# Design review: a minibinder against a Saprospiraceae endonuclease domain protein

An exposed phenylalanine marked the site, among hydrophobic helical residues bordered by charged ones. The target was an endonuclease domain-containing protein from Saprospiraceae, possibly a single domain of it, and the 69-residue binder met it with two helices. All structures and binding effects here were computational predictions, not measurements.

Target sequence: MSTSMHYGAKKSTFLFALQLRKNLTPAEKFLWEFLRRHLMKYRFKCQHPTWIYVVDFYCHPLKFVIEVDGSIHLLKEIHENDVDRETNLKSFGLNILRFTNDEVLHDSLKVIQKIEQKIEELSTAVNFKSKTKSPL

Starting binder: DNDEELIEMYANETIKLIVRIRRIEIKMEKGGPSEKLEKRYRKLMKALSKAEKEFIKAYKRYERRKKAQ

## The end of helix 2 and the face of helix 1

Mutating binder glutamate 63 to serine was predicted to leave binding about the same. Neither side chain held a contact with the target from this spot late in helix 2, and the starting design remained the current lead.

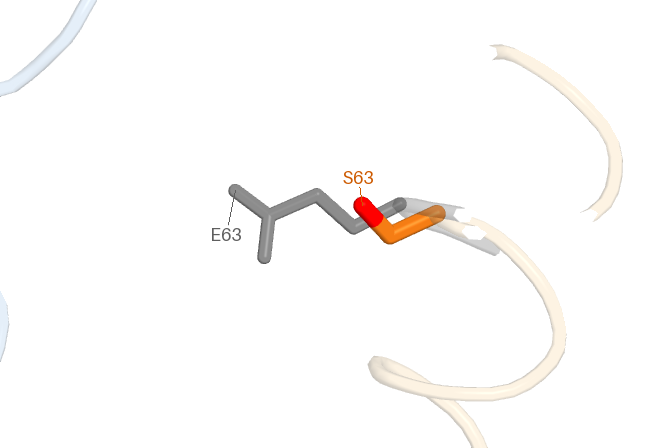
Glutamate 63 to serine, overlaid with the old side chain gray and the new orange; target residues, blue in other close-ups, were too distant to draw. Each close-up shows one of several predicted models, with close polar atoms joined by dashes; only those that persist from model to model count as bonds in the text.

Isoleucine 15 to threonine, in helix 1, was computed to be strongly unfavorable. The isoleucine had nestled against target Phe30, Glu33, Phe34 and His38, whereas the mutant had no reliable pose. Threonine was probably too small and polar for this largely aromatic patch.

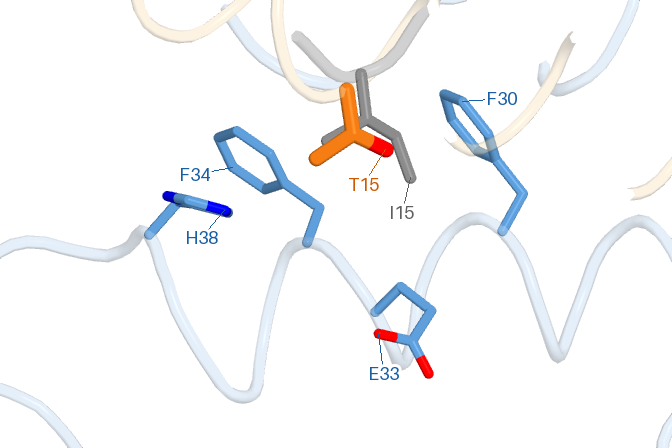
Isoleucine 15 to threonine on the earlier pose, with target Phe30, Glu33, Phe34 and His38.

A design combining threonine 14 to serine, arginine 22 to glutamate and glutamate 52 to lysine was predicted to diminish binding sharply. Thr14 had touched target Phe30, Arg22 had formed a salt bridge with target Glu116, and Glu52 had hydrogen-bonded to target Ser108. The mutant could not be placed with confidence. Repulsion between the new glutamate and target Glu116 was plausible, but any of the three mutations could have contributed.

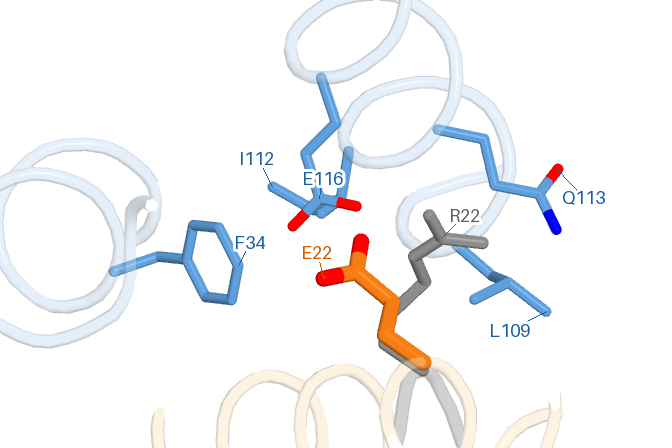
Arginine 22 to glutamate on the earlier pose, near target Leu109, Gln113 and Glu116.

On its own, arginine 22 to phenylalanine was computed to be highly unfavorable. Besides its salt bridge, the arginine had lain along target Leu109 and Gln113. No dependable pose remained, suggesting that a rigid, neutral ring could not replace a flexible chain with a positive tip.

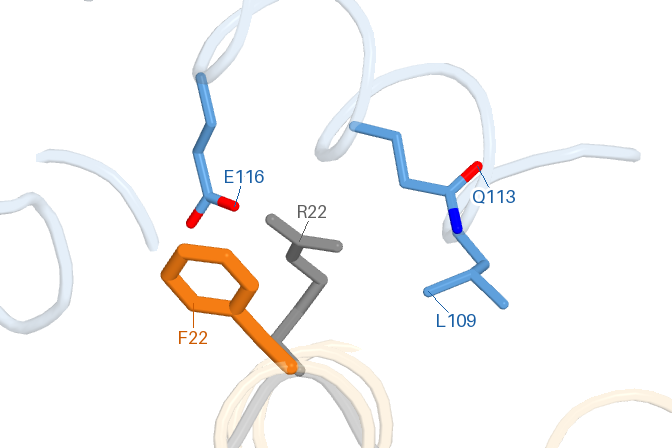
Arginine 22 to phenylalanine on the earlier pose, with target Leu109, Gln113 and Glu116.

## Helix 2 along target Leu105 to Leu109

Changing glutamate 52 to proline was predicted to diminish binding greatly. The glutamate had hydrogen-bonded to both the backbone and side chain of target Ser108, and the mutant's placement was uncertain. Proline offered no equivalent polar group and may also have distorted helix 2.

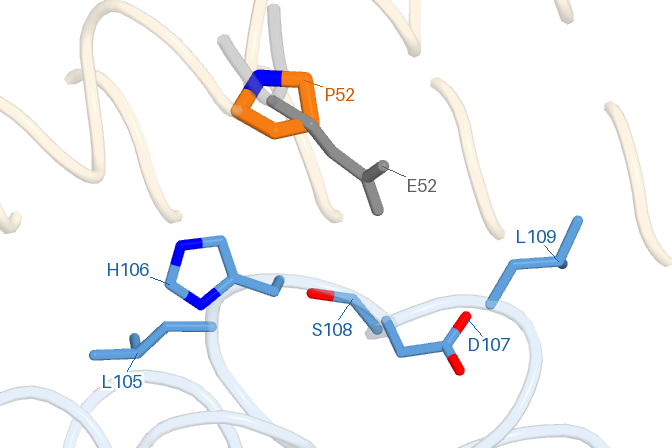
Glutamate 52 to proline, with target Leu105 through Leu109.

Glutamate 52 to leucine was also computed to be very unfavorable, with no convincing pose. Because leucine suits helices, the lost bonds to target Ser108 seemed the likelier cost, at least with the rest of this helix unchanged.

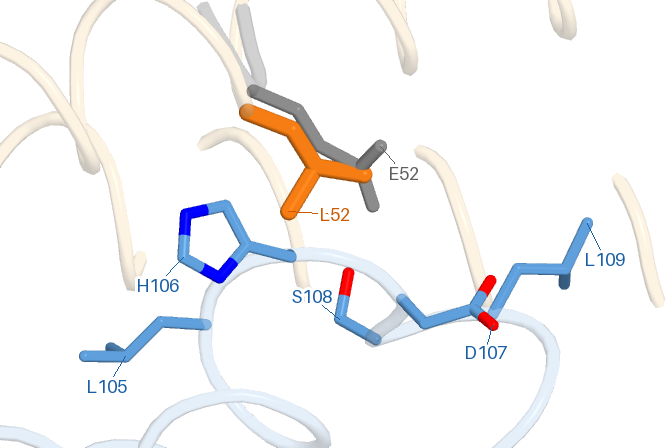
Glutamate 52 to leucine on the earlier pose, with target Leu105 through Leu109.

With methionine 45 to tryptophan, predicted binding diminished steeply. The methionine had rested on target Leu109, and the mutant found no settled position. The bulky indole perhaps did not fit where a pliable chain had.

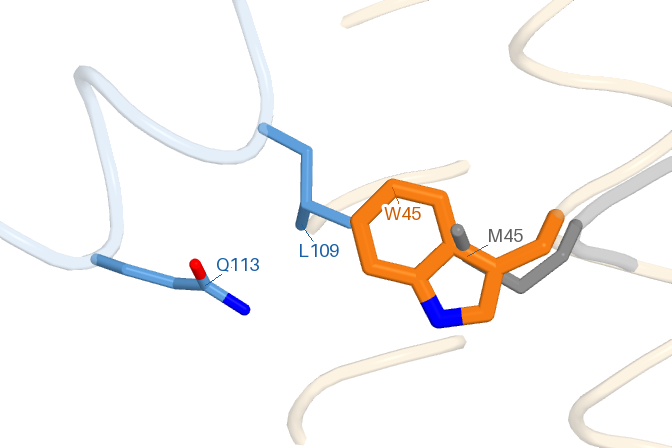
Methionine 45 to tryptophan on the earlier pose, with target Leu109 and Gln113.

Isoleucine 56 to tyrosine was predicted to boost binding. The tyrosine kept the same partners, target Leu105 and His106, while binder Phe55 gained contact with target Phe30. The broader ring may have seated helix 2 more snugly. This design became the current lead.

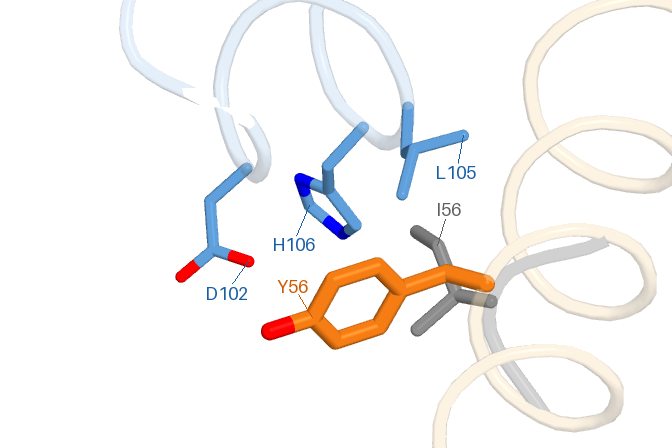
Isoleucine 56 to tyrosine, with target Asp102, Leu105 and His106.

## The margins of the interface

Together, alanine 11 to leucine, arginine 40 to glutamate and tyrosine 59 to phenylalanine were computed to be strongly unfavorable. Ala11 had only grazed target Phe30, while Leu11 reached target Lys29, Phe30 and Glu33. Position 40 made no lasting contact in either form. Phe59 stayed against target Pro26 and Leu105 but lacked the tyrosine's hydrogen bond to target Asn101, and binder Phe55 came away from target Phe30. Those losses may have mattered in this pose, though no single mutation could be blamed.

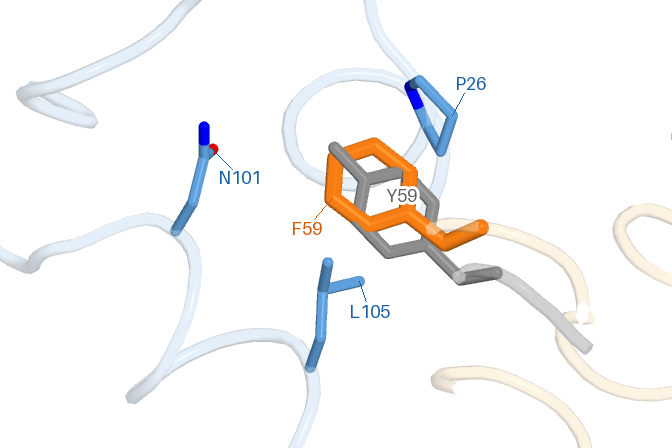
Tyrosine 59 to phenylalanine, with target Pro26, Asn101 and Leu105.

Lysine 16 to aspartate was computed to be roughly neutral. The lysine, on helix 1, had no steady partner, and the aspartate merely brushed target Arg37, apparently too little for the opposite charges to matter. The mutation was not kept.

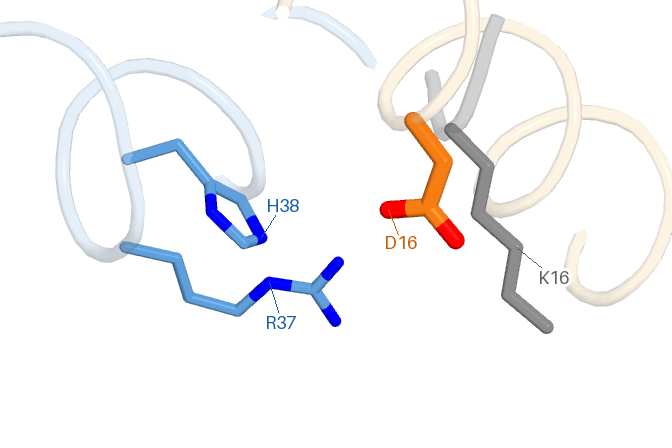
Lysine 16 to aspartate, with target Arg37 and His38.

## The surface around target Pro26 and Phe30

The combination of glutamate 52 to methionine, phenylalanine 55 to tyrosine and tyrosine 59 to phenylalanine was predicted to boost binding, and became the current lead. The pose shifted. Position 52 traded its backbone hydrogen bond with target Ser108 for nonpolar contact with target Phe30 and Leu105. Where Phe55 had touched those same two residues, Tyr55 lay against target Pro26 and Phe30 and hydrogen-bonded to their backbone. Position 59 left target Asn101 and Leu105 to cover target Thr25, Pro26 and Lys29.

Helix 1 changed too: Ala11 met target Glu33, Asn12 hydrogen-bonded to target Arg37, and Ile15 gained contact with target Phe34. Binder Ile18 and Tyr56 lost target Ser108 and His106, respectively. The new seating may explain why Glu52 had become dispensable, but this design alone could not apportion credit.

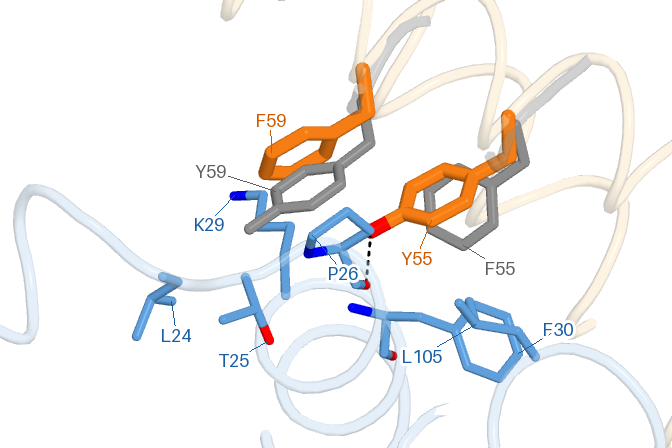
Tyrosine 59 to phenylalanine and phenylalanine 55 to tyrosine, overlaid on the new pose with target Thr25, Pro26, Lys29, Phe30 and Leu105.

A design carrying glutamate 8 to leucine, tyrosine 56 to aspartate and phenylalanine 59 to leucine was predicted to diminish binding severely. Glu8 had formed a salt bridge with target Lys29, despite sitting near the like-charged target Glu33. Tyr56 had covered target Pro26 and Leu105, with Phe59 alongside. No trustworthy pose emerged, and the costs of removing a charge pair and two rings could not be separated.

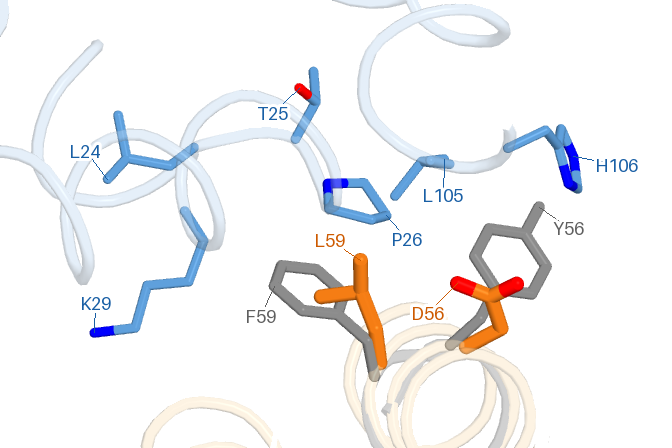
Phenylalanine 59 to leucine and tyrosine 56 to aspartate on the earlier pose, with target Thr25, Pro26, Lys29 and Leu105.

Reverting tyrosine 55 to phenylalanine was computed to be highly unfavorable. The ring still touched target Pro26 and Phe30, as well as Lys29, but the backbone hydrogen bonds vanished and binder Ile18 lost target Phe30. Since only the hydroxyl had been removed, it probably anchored the shifted pose.

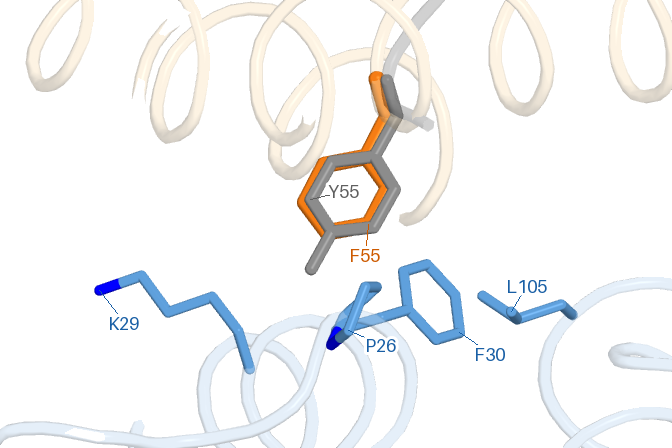
Tyrosine 55 to phenylalanine, with target Pro26, Lys29, Phe30 and Leu105.

Alanine 11 to leucine, this time alone, was predicted to boost binding. The alanine had touched only target Glu33, whereas the leucine spanned target Lys29, Phe30 and Glu33, likely filling spare room. Binder Ile18 gained target Phe34 and lost target Ile112, and binder Ile15 gave up target Phe30. Leu11 joined the current lead, showing that a mutation from a rejected combination could merit its own test.

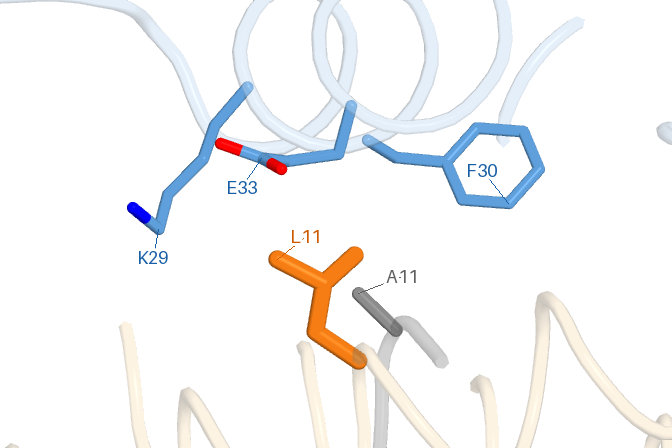
Alanine 11 to leucine, with target Lys29, Phe30 and Glu33.

Tyrosine 55 to serine was computed to be very unfavorable, leaving the binder without a well-defined pose. Serine retained a hydroxyl but presumably could neither reach the backbone of target Pro26 and Phe30 nor cover them as the ring had.

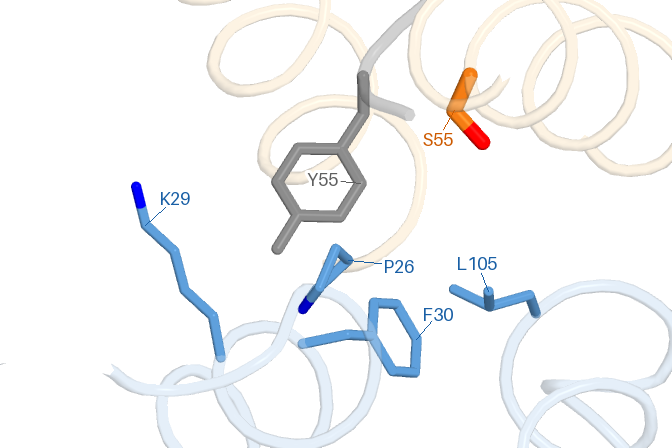
Tyrosine 55 to serine, with target Pro26, Lys29, Phe30 and Leu105.

Mutating isoleucine 18 to tyrosine was predicted to diminish binding greatly. The isoleucine had reached from helix 1 in among target Phe30, Phe34 and Leu109, and the mutant could not be positioned reliably. That hydrophobic hollow was probably too tight for a large ring with a polar tip.

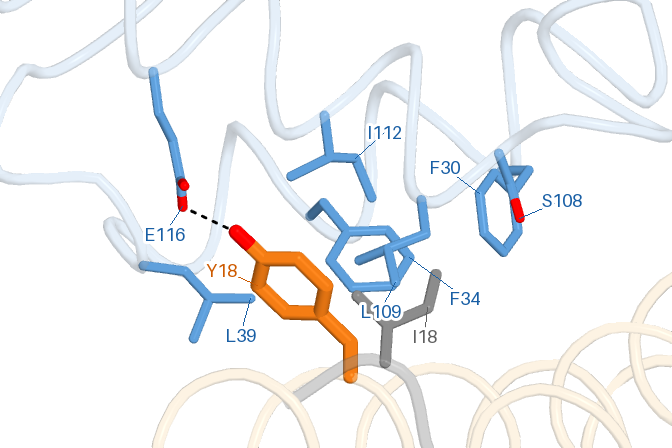
Isoleucine 18 to tyrosine, with target residues including Phe30, Phe34, Leu109 and Ile112.

For tyrosine 55 to threonine, the computed effect was strongly unfavorable, and the pose was again uncertain. Like serine, threonine apparently lacked the reach and surface that tyrosine had brought to target Pro26 and Phe30.

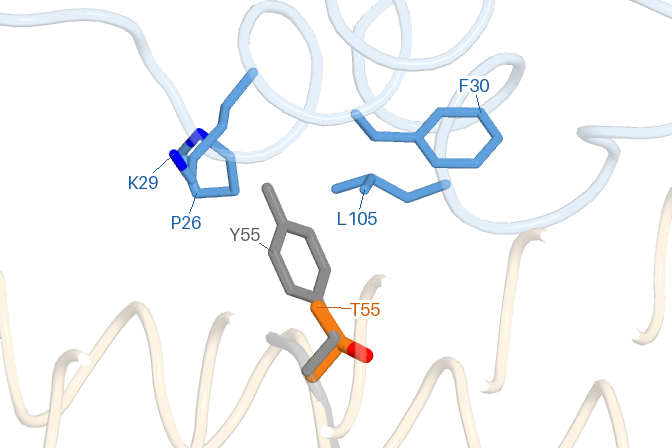
Tyrosine 55 to threonine on the earlier pose, with target Pro26, Lys29, Phe30 and Leu105.

## The whole interface

The best design carried alanine 11 to leucine, glutamate 52 to methionine, phenylalanine 55 to tyrosine, isoleucine 56 to tyrosine and tyrosine 59 to phenylalanine. It was predicted to bind far better than the start, with a confidently modelled interface.

Final binder: DNDEELIEMYLNETIKLIVRIRRIEIKMEKGGPSEKLEKRYRKLMKALSKAMKEYYKAFKRYERRKKAQ

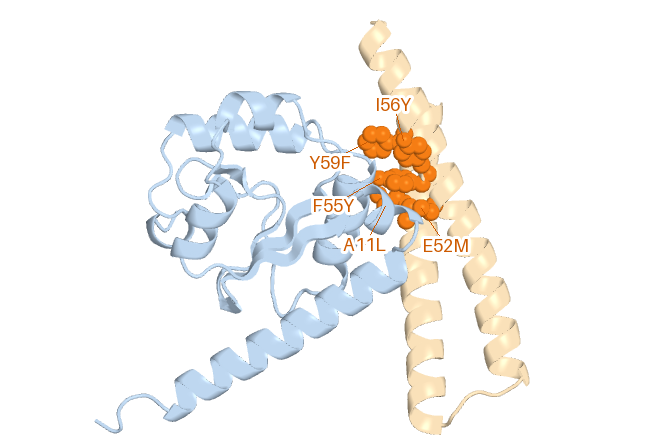
The final complex, with the target pale blue, the binder pale orange and side chains that differ from the start as orange spheres.

On helix 1, the predictions favored medium-sized aliphatic side chains: Leu11, Ile15 and Ile18 across the patch formed by target Phe30, Phe34 and Leu109. They also favored a long positive side chain at position 22, opposite target Glu116. Binder Glu8 and Asn12 paired with target Lys29 and Arg37, though neither was tested alone.

On helix 2, the clearest preference was tyrosine at position 55, supplying both a ring and a hydroxyl to target Pro26 and Phe30. Tyrosine was also preferred to isoleucine at 56, beside target Leu105. Met52 and Phe59 added hydrophobic contact, but were favored only as a set with Tyr55.

The predictions argued against a small polar residue at binder position 15, large rings at 18, 22 or 45, and phenylalanine, serine or threonine in place of Tyr55. In the original pose, they also disfavored giving up the hydrogen bonds of Glu52 for leucine or proline alone.